The starting design was a 66-residue minibinder directed at a bacterial Cupin 2 conserved barrel domain protein.

Target sequence: MSTFLADLPLAGTLIGTDFAGWTPELRAEFETHSHDGHVGSRLLAETPRARVWEIRLAPGERWHAHRHVLDYFWTAVTPGTSRQHTFDGTTREVSYAAGETRYFHFGPGEFLLHDIENVGAGELIFTTVEHLDGDNAPLDLS

Starting binder: SKRIQVYDFDLTKYFGRFLKMLETVLDYHEGKNVSDEEFEKAVDDFSKFIKEKAREKAEELEAARQ

This is the structural model for those sequences.
Amino acid sequence: MSTFLADLPLAGTLIGTDFAGWTPELRAEFETHSHDGHVGSRLLAETPRARVWEIRLAPGERWHAHRHVLDYFWTAVTPGTSRQHTFDGTTREVSYAAGETRYFHFGPGEFLLHDIENVGAGELIFTTVEHLDGDNAPLDLS
Amino acid sequence: SKRIQVYDFDLTKYFGRFLKMLETVLDYHEGKNVSDEEFEKAVDDFSKFIKEKAREKAEELEAARQ
């Protein structure tokens, strides 16, 4: 079977495929935010070389669909567990230890479009650093 | 076209280093006596460390495939 986008190298446990369990509201969100570059819930700082974001989610809270096109990493500030829907219709649950870090590289035209929900009992916090000097132009944040 | 590349690593023993960078970022965000240069250096230094770890992980994965 051809899996040109089905085998994205994403962490976590696959718990759904083929848009299983996606509500109409979630589908609409991925369309509305398909080019939304707000990859965190708060922009902490930006220079010509980097954007630094925070994601901070109370239990049950989520950050809407957003599009990554820049090289980036996140570091988990807290341990926790998330559920993520990805634009290819998959759903994954991911567990984190504090200090866990994941680095993403995007070649020309590559992207990742996903959301994130805190499905754990504690606050889930990440610091995300986007690098502005990579192969893709940043998305307009306005 | 290339597929996105993702590298994960457990940096819990380096968490203090991350927290120092984060403290500088938060101080900068709050307008507390952190220059643009200090902010940029803090983020760049930690980013270079992460990129080196990603390179080491990529080499490790390539070696394991042989």

All structures and binding effects described here were computed, and none should be taken as an experimental result.

The binder sat on the target with a short strand and two helices. The strand paired through its backbone with target Thr101, Tyr103 and His105. The helices lay across a largely nonpolar sheet that included target Leu44, Val52, Phe73 and Val77. This design was the first lead, and each candidate carried binder mutations made on the current lead, meaning the best design up to that point.

## Candidate 1: positions 25 and 40

Leucine in place of Val25, with aspartate in place of Glu40, was predicted to weaken binding sharply. Val25 had rested against target Leu44 and Val52, and Glu40 against target Thr47. The candidate could not be placed reliably on the target, so there were no new contacts to explain why such conservative mutations cost so much.

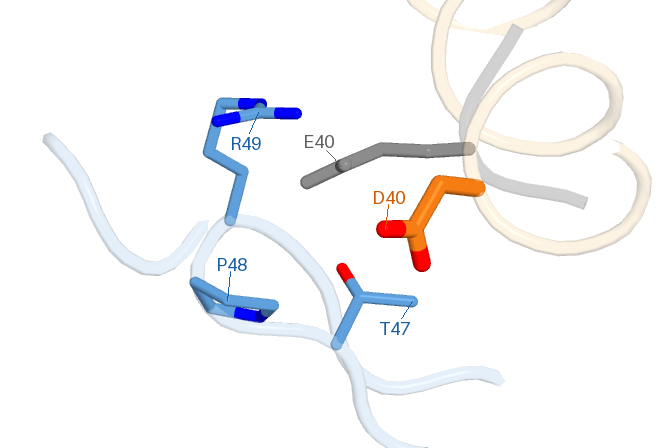
Aspartate in place of Glu40 near target Thr47, Pro48 and Arg49, with the old side chain gray, the new one orange and target residues blue. These views use one predicted model apiece and draw its polar contacts as dashes; the discussion ignores those that don't recur across predictions.

## Candidate 2: positions 2 and 9

Arginine in place of Lys2 and alanine in place of Phe9 were together predicted to weaken binding greatly. Either residue at position 2 only grazed target Glu110. Phe9 had lain against target Thr101 and Tyr103, with a backbone hydrogen bond to the threonine, whereas alanine hardly reached the target. That made position 9 the likelier cause, though it was not isolated.

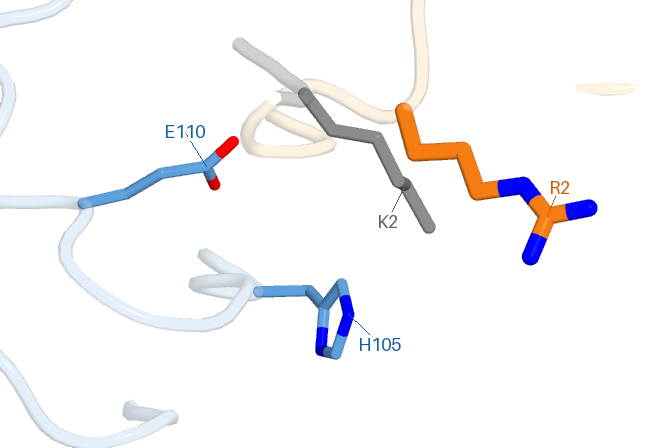
Arginine in place of Lys2, with target His105 and Glu110.

## Candidate 3: position 50

On its own, alanine in place of Ile50 was predicted to weaken binding severely. Alanine still met target Phe73, but elsewhere binder Arg3 lost its hydrogen bond to target Glu110, and binder Phe15 and Val25 parted from target Val77 and Val52, respectively. A lone methyl group was perhaps too small to keep the helices seated.

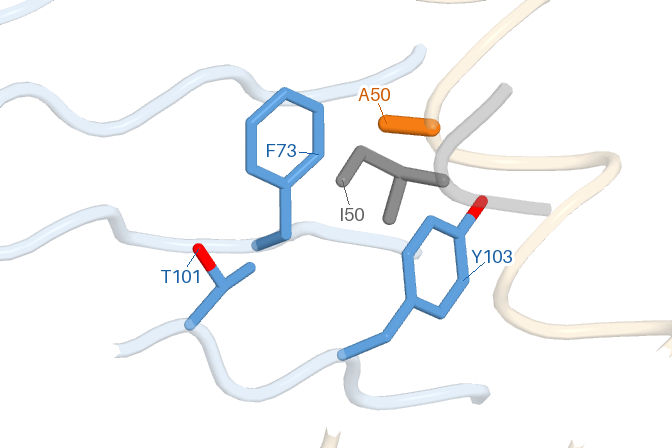
Alanine in place of Ile50, near target Phe73, Thr101 and Tyr103.

## Candidate 4: position 18

With glutamine in place of Phe18, binding was predicted to weaken greatly. The ring had covered target Thr75, Val77 and Thr127, whose methyl groups offered a nonpolar surface. No dependable arrangement emerged for the candidate, but a flexible, polar amide was plausibly a poor match for that patch.

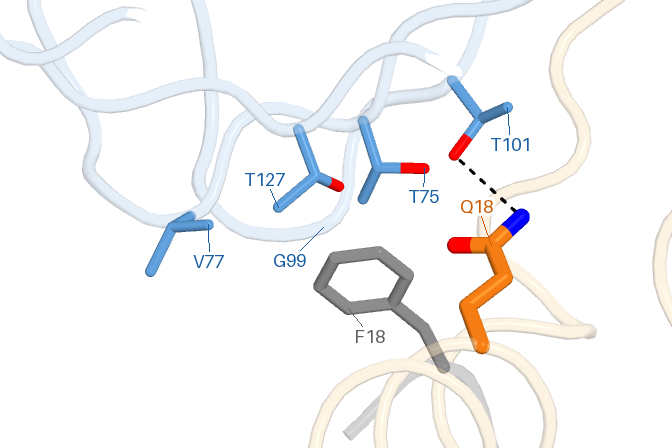
Glutamine in place of Phe18, facing target Thr75, Val77 and Thr127.

## Candidate 5: positions 3 and 50

Glycine in place of Arg3, with valine in place of Ile50, was predicted to strengthen binding. Glycine gave up the arginine's contact with target Asp7 but kept the backbone hydrogen bond to target Glu110. Valine, branched and nonpolar like isoleucine, stayed against target Phe73. These contacts did not explain the gain, and neither mutation could be credited alone. Both were carried forward in the current lead.

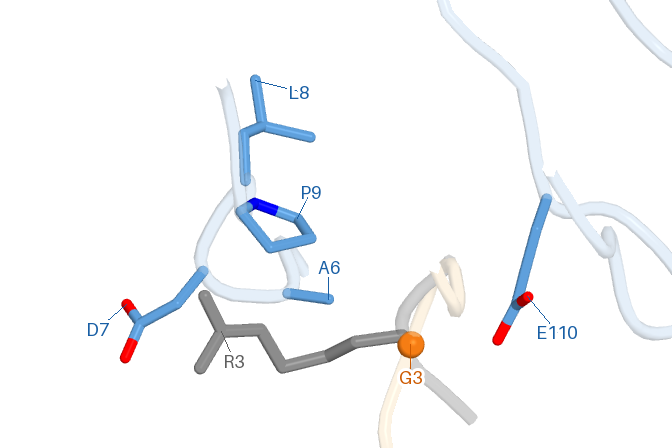
Glycine in place of Arg3, near target Asp7, Leu8 and Glu110.

## Candidate 6: position 9

Next came leucine in place of Phe9, which was predicted to strengthen binding. Leucine preserved the backbone hydrogen bond and contact with target Thr101, but no longer reached target Tyr103. Binder Tyr7 now leaned on that ring, and binder Ile4 gained contact with target Leu8 and Pro9. The smaller, still hydrophobic side chain may have let the strand settle more closely. Leu9 joined Gly3 and Val50 in the current lead.

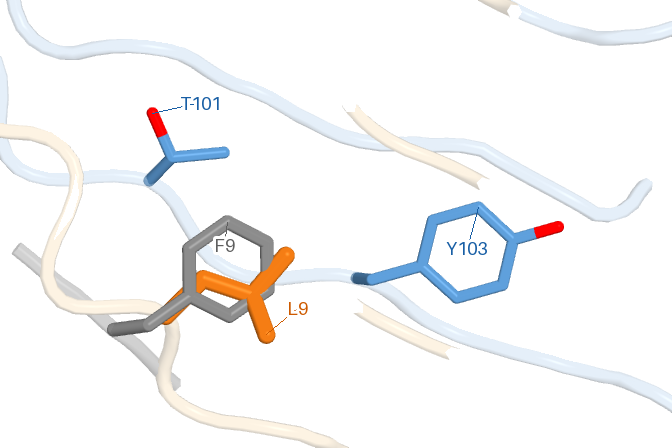
Leucine in place of Phe9, beside target Thr101 and Tyr103.

## Candidate 7: positions 9 and 18

Tyrosine in place of Leu9 and aspartate in place of Phe18 were predicted to weaken binding sharply. Leu9 had met target Thr101, and Phe18 the patch around target Val77, but the candidate's placement was too uncertain to compare. Burying a charge on that patch would probably be costly, although the bulkier tyrosine could also have contributed.

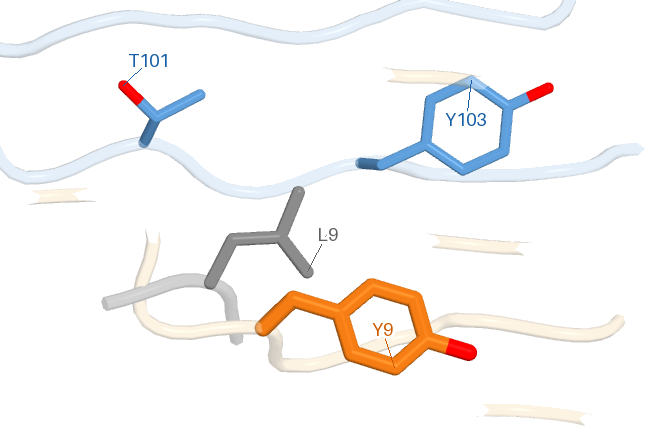
Tyrosine in place of Leu9, with target Thr101 and Tyr103.

## Candidate 8: positions 28 and 51

Arginine in place of Tyr28, with isoleucine in place of Lys51, left predicted binding about the same. Position 28 lost its steady contact with target Ala45, while position 51 kept target Tyr103 and let go of target His131. The lost contacts seemed dispensable, and the current lead stayed.

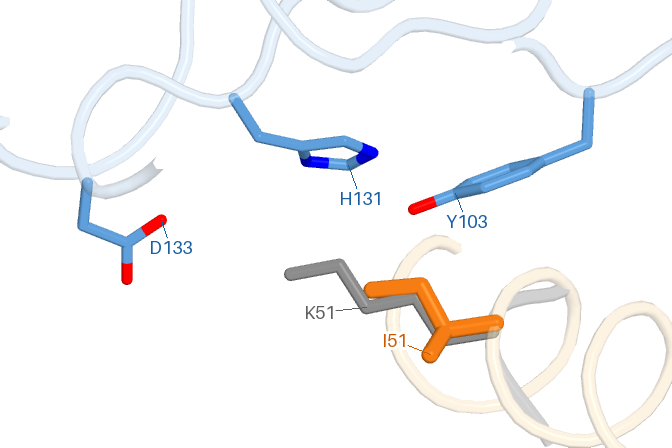
Isoleucine in place of Lys51, near target Tyr103, His131 and Asp133.

## Candidate 9: positions 15 and 43

Arginine in place of both Phe15 and Val43 was predicted to weaken binding greatly. Position 15 lost target Val77 and Ala98, retaining only target Gly99. Position 43 left target Val52 and formed a hydrogen bond to target His131 and a salt bridge to target Asp133, but came close to the like charge of target Arg49. The whole binder shifted. The new polar bonds apparently could not repay that repulsion and the lost nonpolar packing.

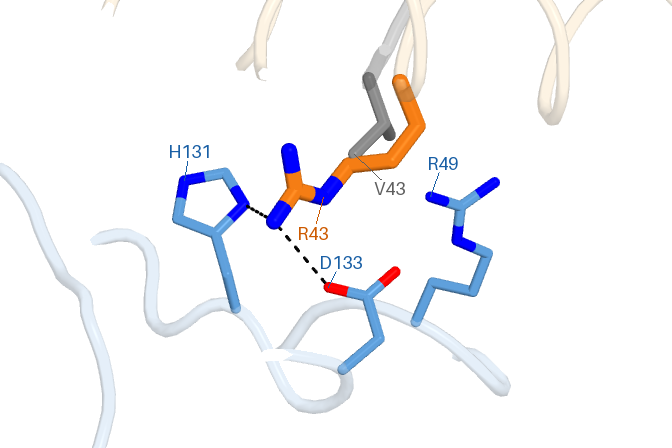
Arginine in place of Val43, near target Arg49, His131 and Asp133, with the old binder superimposed on the new pose.

## Candidate 10: position 2

Aspartate in place of Lys2 was predicted to leave binding essentially unchanged. Both side chains merely brushed target Glu110, which probably explained why even reversing the charge mattered so little. The current lead kept its lysine.

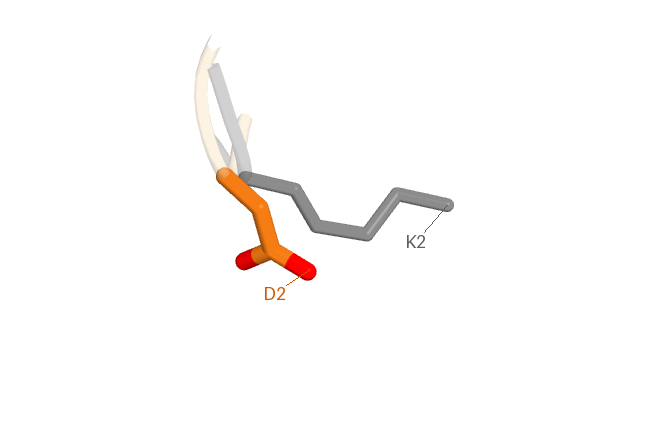
Aspartate in place of Lys2, with no target residue near enough to be drawn.

## Candidate 11: positions 7 and 51

With threonine in place of Tyr7 and glutamate in place of Lys51, binding was predicted to weaken severely. Threonine kept the backbone hydrogen bond to target Tyr103 but lost the packing against it. Glutamate still touched that tyrosine and now hydrogen-bonded to target His131. Either the missing ring or a negative charge near target Asp133 could have been responsible.

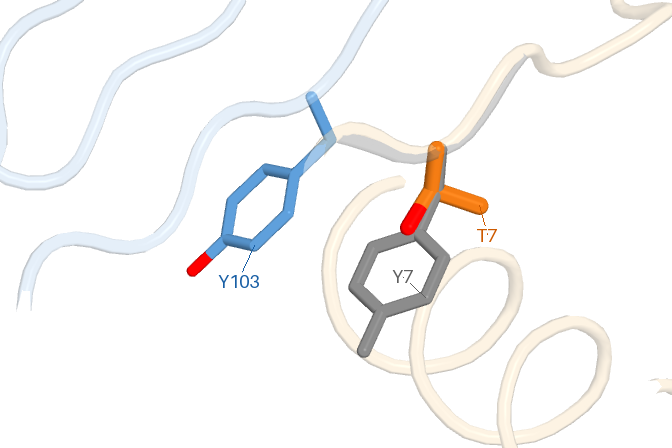
Threonine in place of Tyr7, beside target Tyr103.

## Candidate 12: positions 12 and 29

Serine in place of both Thr12 and His29 made little difference to predicted binding. Position 12 loosened its contact with target Gly99. Position 29 lost a hydrogen bond to the backbone of target Leu44 while still resting on that residue, suggesting that the bond added little. Neither mutation was retained.

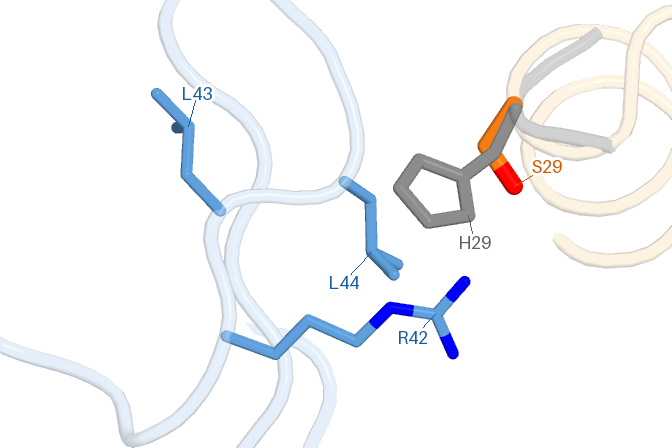
Serine in place of His29, alongside target Arg42, Leu43 and Leu44.

## Candidate 13: positions 11 and 26

Aspartate in place of Leu11, with glutamine in place of Leu26, was predicted to weaken binding greatly. Position 11 moved from target Thr101 to target Gly99, and position 26 no longer held target Leu44. Binder Phe15 also slid from target Val77 to target Thr75. Exchanging leucines for side chains that prefer water probably loosened the nonpolar interface, though each mutation's share was unknown.

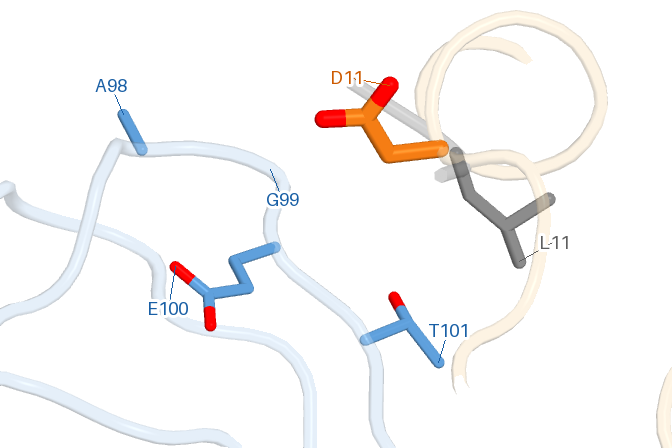
Aspartate in place of Leu11, near target Gly99, Glu100 and Thr101.

## Candidate 14: position 5

Predicted binding held steady with lysine in place of Gln5. Both residues lay against target His105 and paired with it backbone to backbone, an interaction that does not require a particular side chain. Glutamine remained in the current lead.

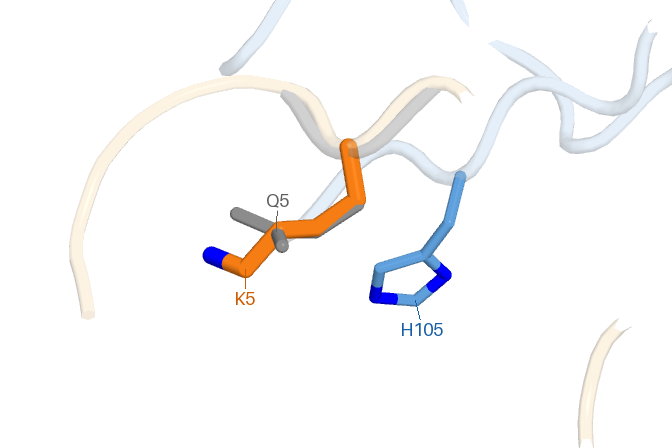
Lysine in place of Gln5, beside target His105.

## Candidate 15: positions 7 and 46

Glycine in place of Tyr7 and leucine in place of Phe46 were predicted to weaken binding sharply. The original rings had met target Tyr103 and Phe73, respectively, and the candidate had no trustworthy bound position. Losing aromatic packing was a plausible cause, and glycine may also have made the pairing strand too flexible.

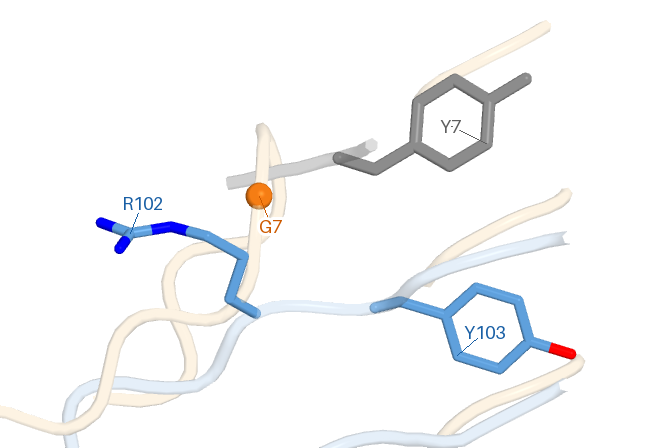
Glycine in place of Tyr7, near target Arg102 and Tyr103, with the candidate superimposed on the earlier design's pose.

## Candidate 16: positions 12 and 25

Leucine in place of Thr12, with isoleucine in place of Val25, was predicted to leave binding much as it was. Leucine only skimmed target Gly99, where threonine had rested. Isoleucine kept target Leu44 and Val52 and added target Ala45, but binder Leu26 lost target Leu44. Gains and losses across the interface seemed to cancel, and the current lead stayed.

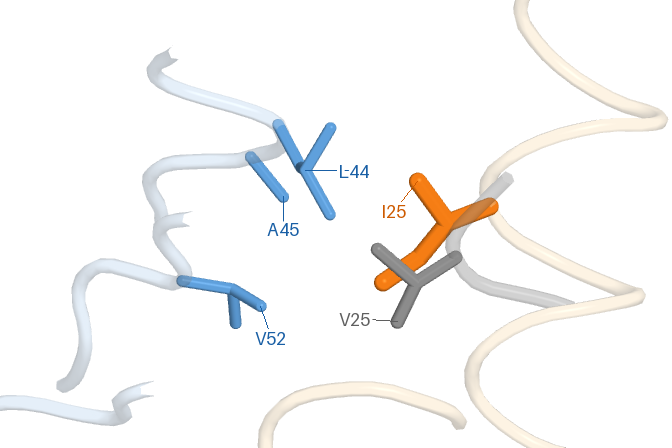
Isoleucine in place of Val25, among target Leu44, Ala45 and Val52.

## Candidate 17: positions 8 and 46

Leucine in place of Asp8 and glycine in place of Phe46 were together predicted to weaken binding severely. Leucine touched target Glu100 and Arg102 but could not form the aspartate's salt bridge to that arginine. Glycine lost target Phe73, and binder Phe18 and Leu22 lost contacts too. Removing a large ring from a helix was a likely cause, though the salt bridge could also have mattered.

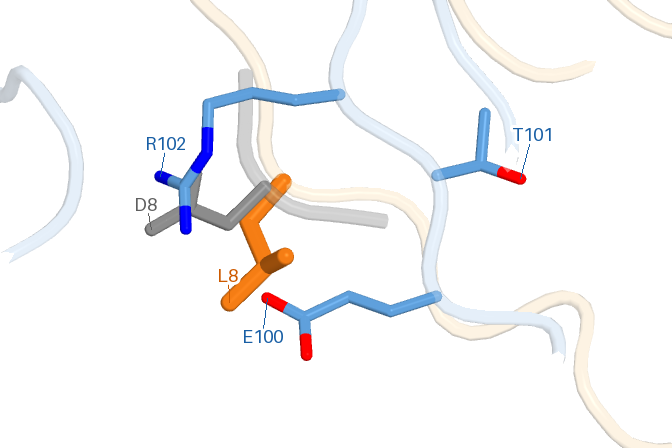
Leucine in place of Asp8, near target Glu100, Thr101 and Arg102.

## Candidate 18: positions 8 and 44

Glutamate in place of both Asp8 and Asp44 brought no clear change in predicted binding. Position 44 kept its salt bridge to target Arg49. Position 8 still touched target Arg102 but lost that salt bridge, which therefore seemed inessential. Neither mutation was carried forward.

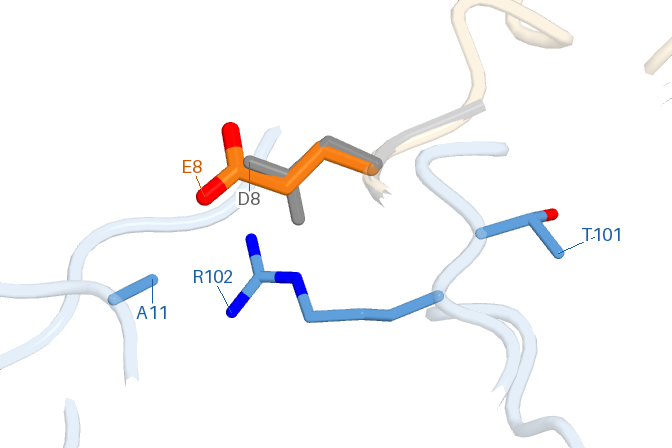
Glutamate in place of Asp8, with target Ala11, Thr101 and Arg102.

## Candidate 19: position 51

Methionine in place of Lys51 was predicted to leave binding about level with the current lead, and was not retained. Like isoleucine earlier, it kept target Tyr103 and lost target His131. A nonpolar chain beside the tyrosine appeared sufficient, even without a positive charge.

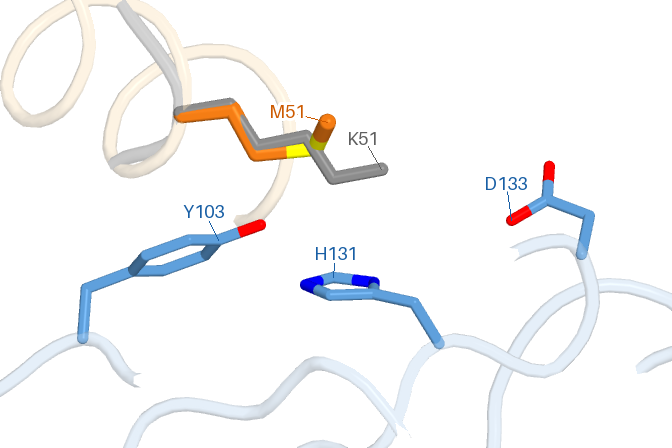
Methionine in place of Lys51, near target Tyr103, His131 and Asp133.

## The resulting design

The best design was candidate 6, with glycine in place of Arg3, leucine in place of Phe9 and valine in place of Ile50. Together these were predicted to strengthen binding greatly over the start, and the interface was modelled with confidence.

Final binder: SKGIQVYDLDLTKYFGRFLKMLETVLDYHEGKNVSDEEFEKAVDDFSKFVKEKAREKAEELEAARQ

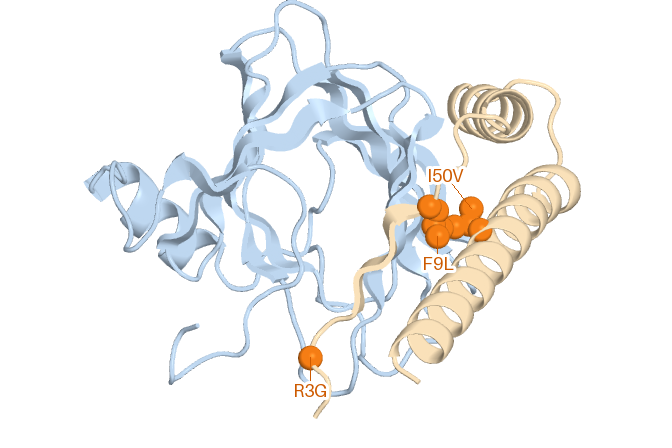
The whole final complex, with the target pale blue, the binder pale orange and the side chains that differ from the start as orange spheres.

The predictions favored a binder strand paired with target Thr101, Tyr103 and His105, with leucine preferred over phenylalanine at binder position 9. In the helices, they favored Phe18 over the patch around target Val77, and a branched hydrophobic residue larger than alanine at position 50, against target Phe73. Paired mutations suggested, less firmly, keeping aromatic rings at binder positions 7, 15 and 46 and aliphatic side chains at 11, 26 and 43, with valine or isoleucine at 25.

Binder positions 2, 5, 12, 28 and 29 tolerated the replacements tried, positions 8 and 44 accepted either acid, and position 51 accepted lysine or a nonpolar chain. What the predictions chiefly disfavored was cutting hydrophobic interface residues down to alanine or glycine, or placing polar and charged groups on the target's nonpolar sheet, even where they brought new hydrogen bonds or salt bridges.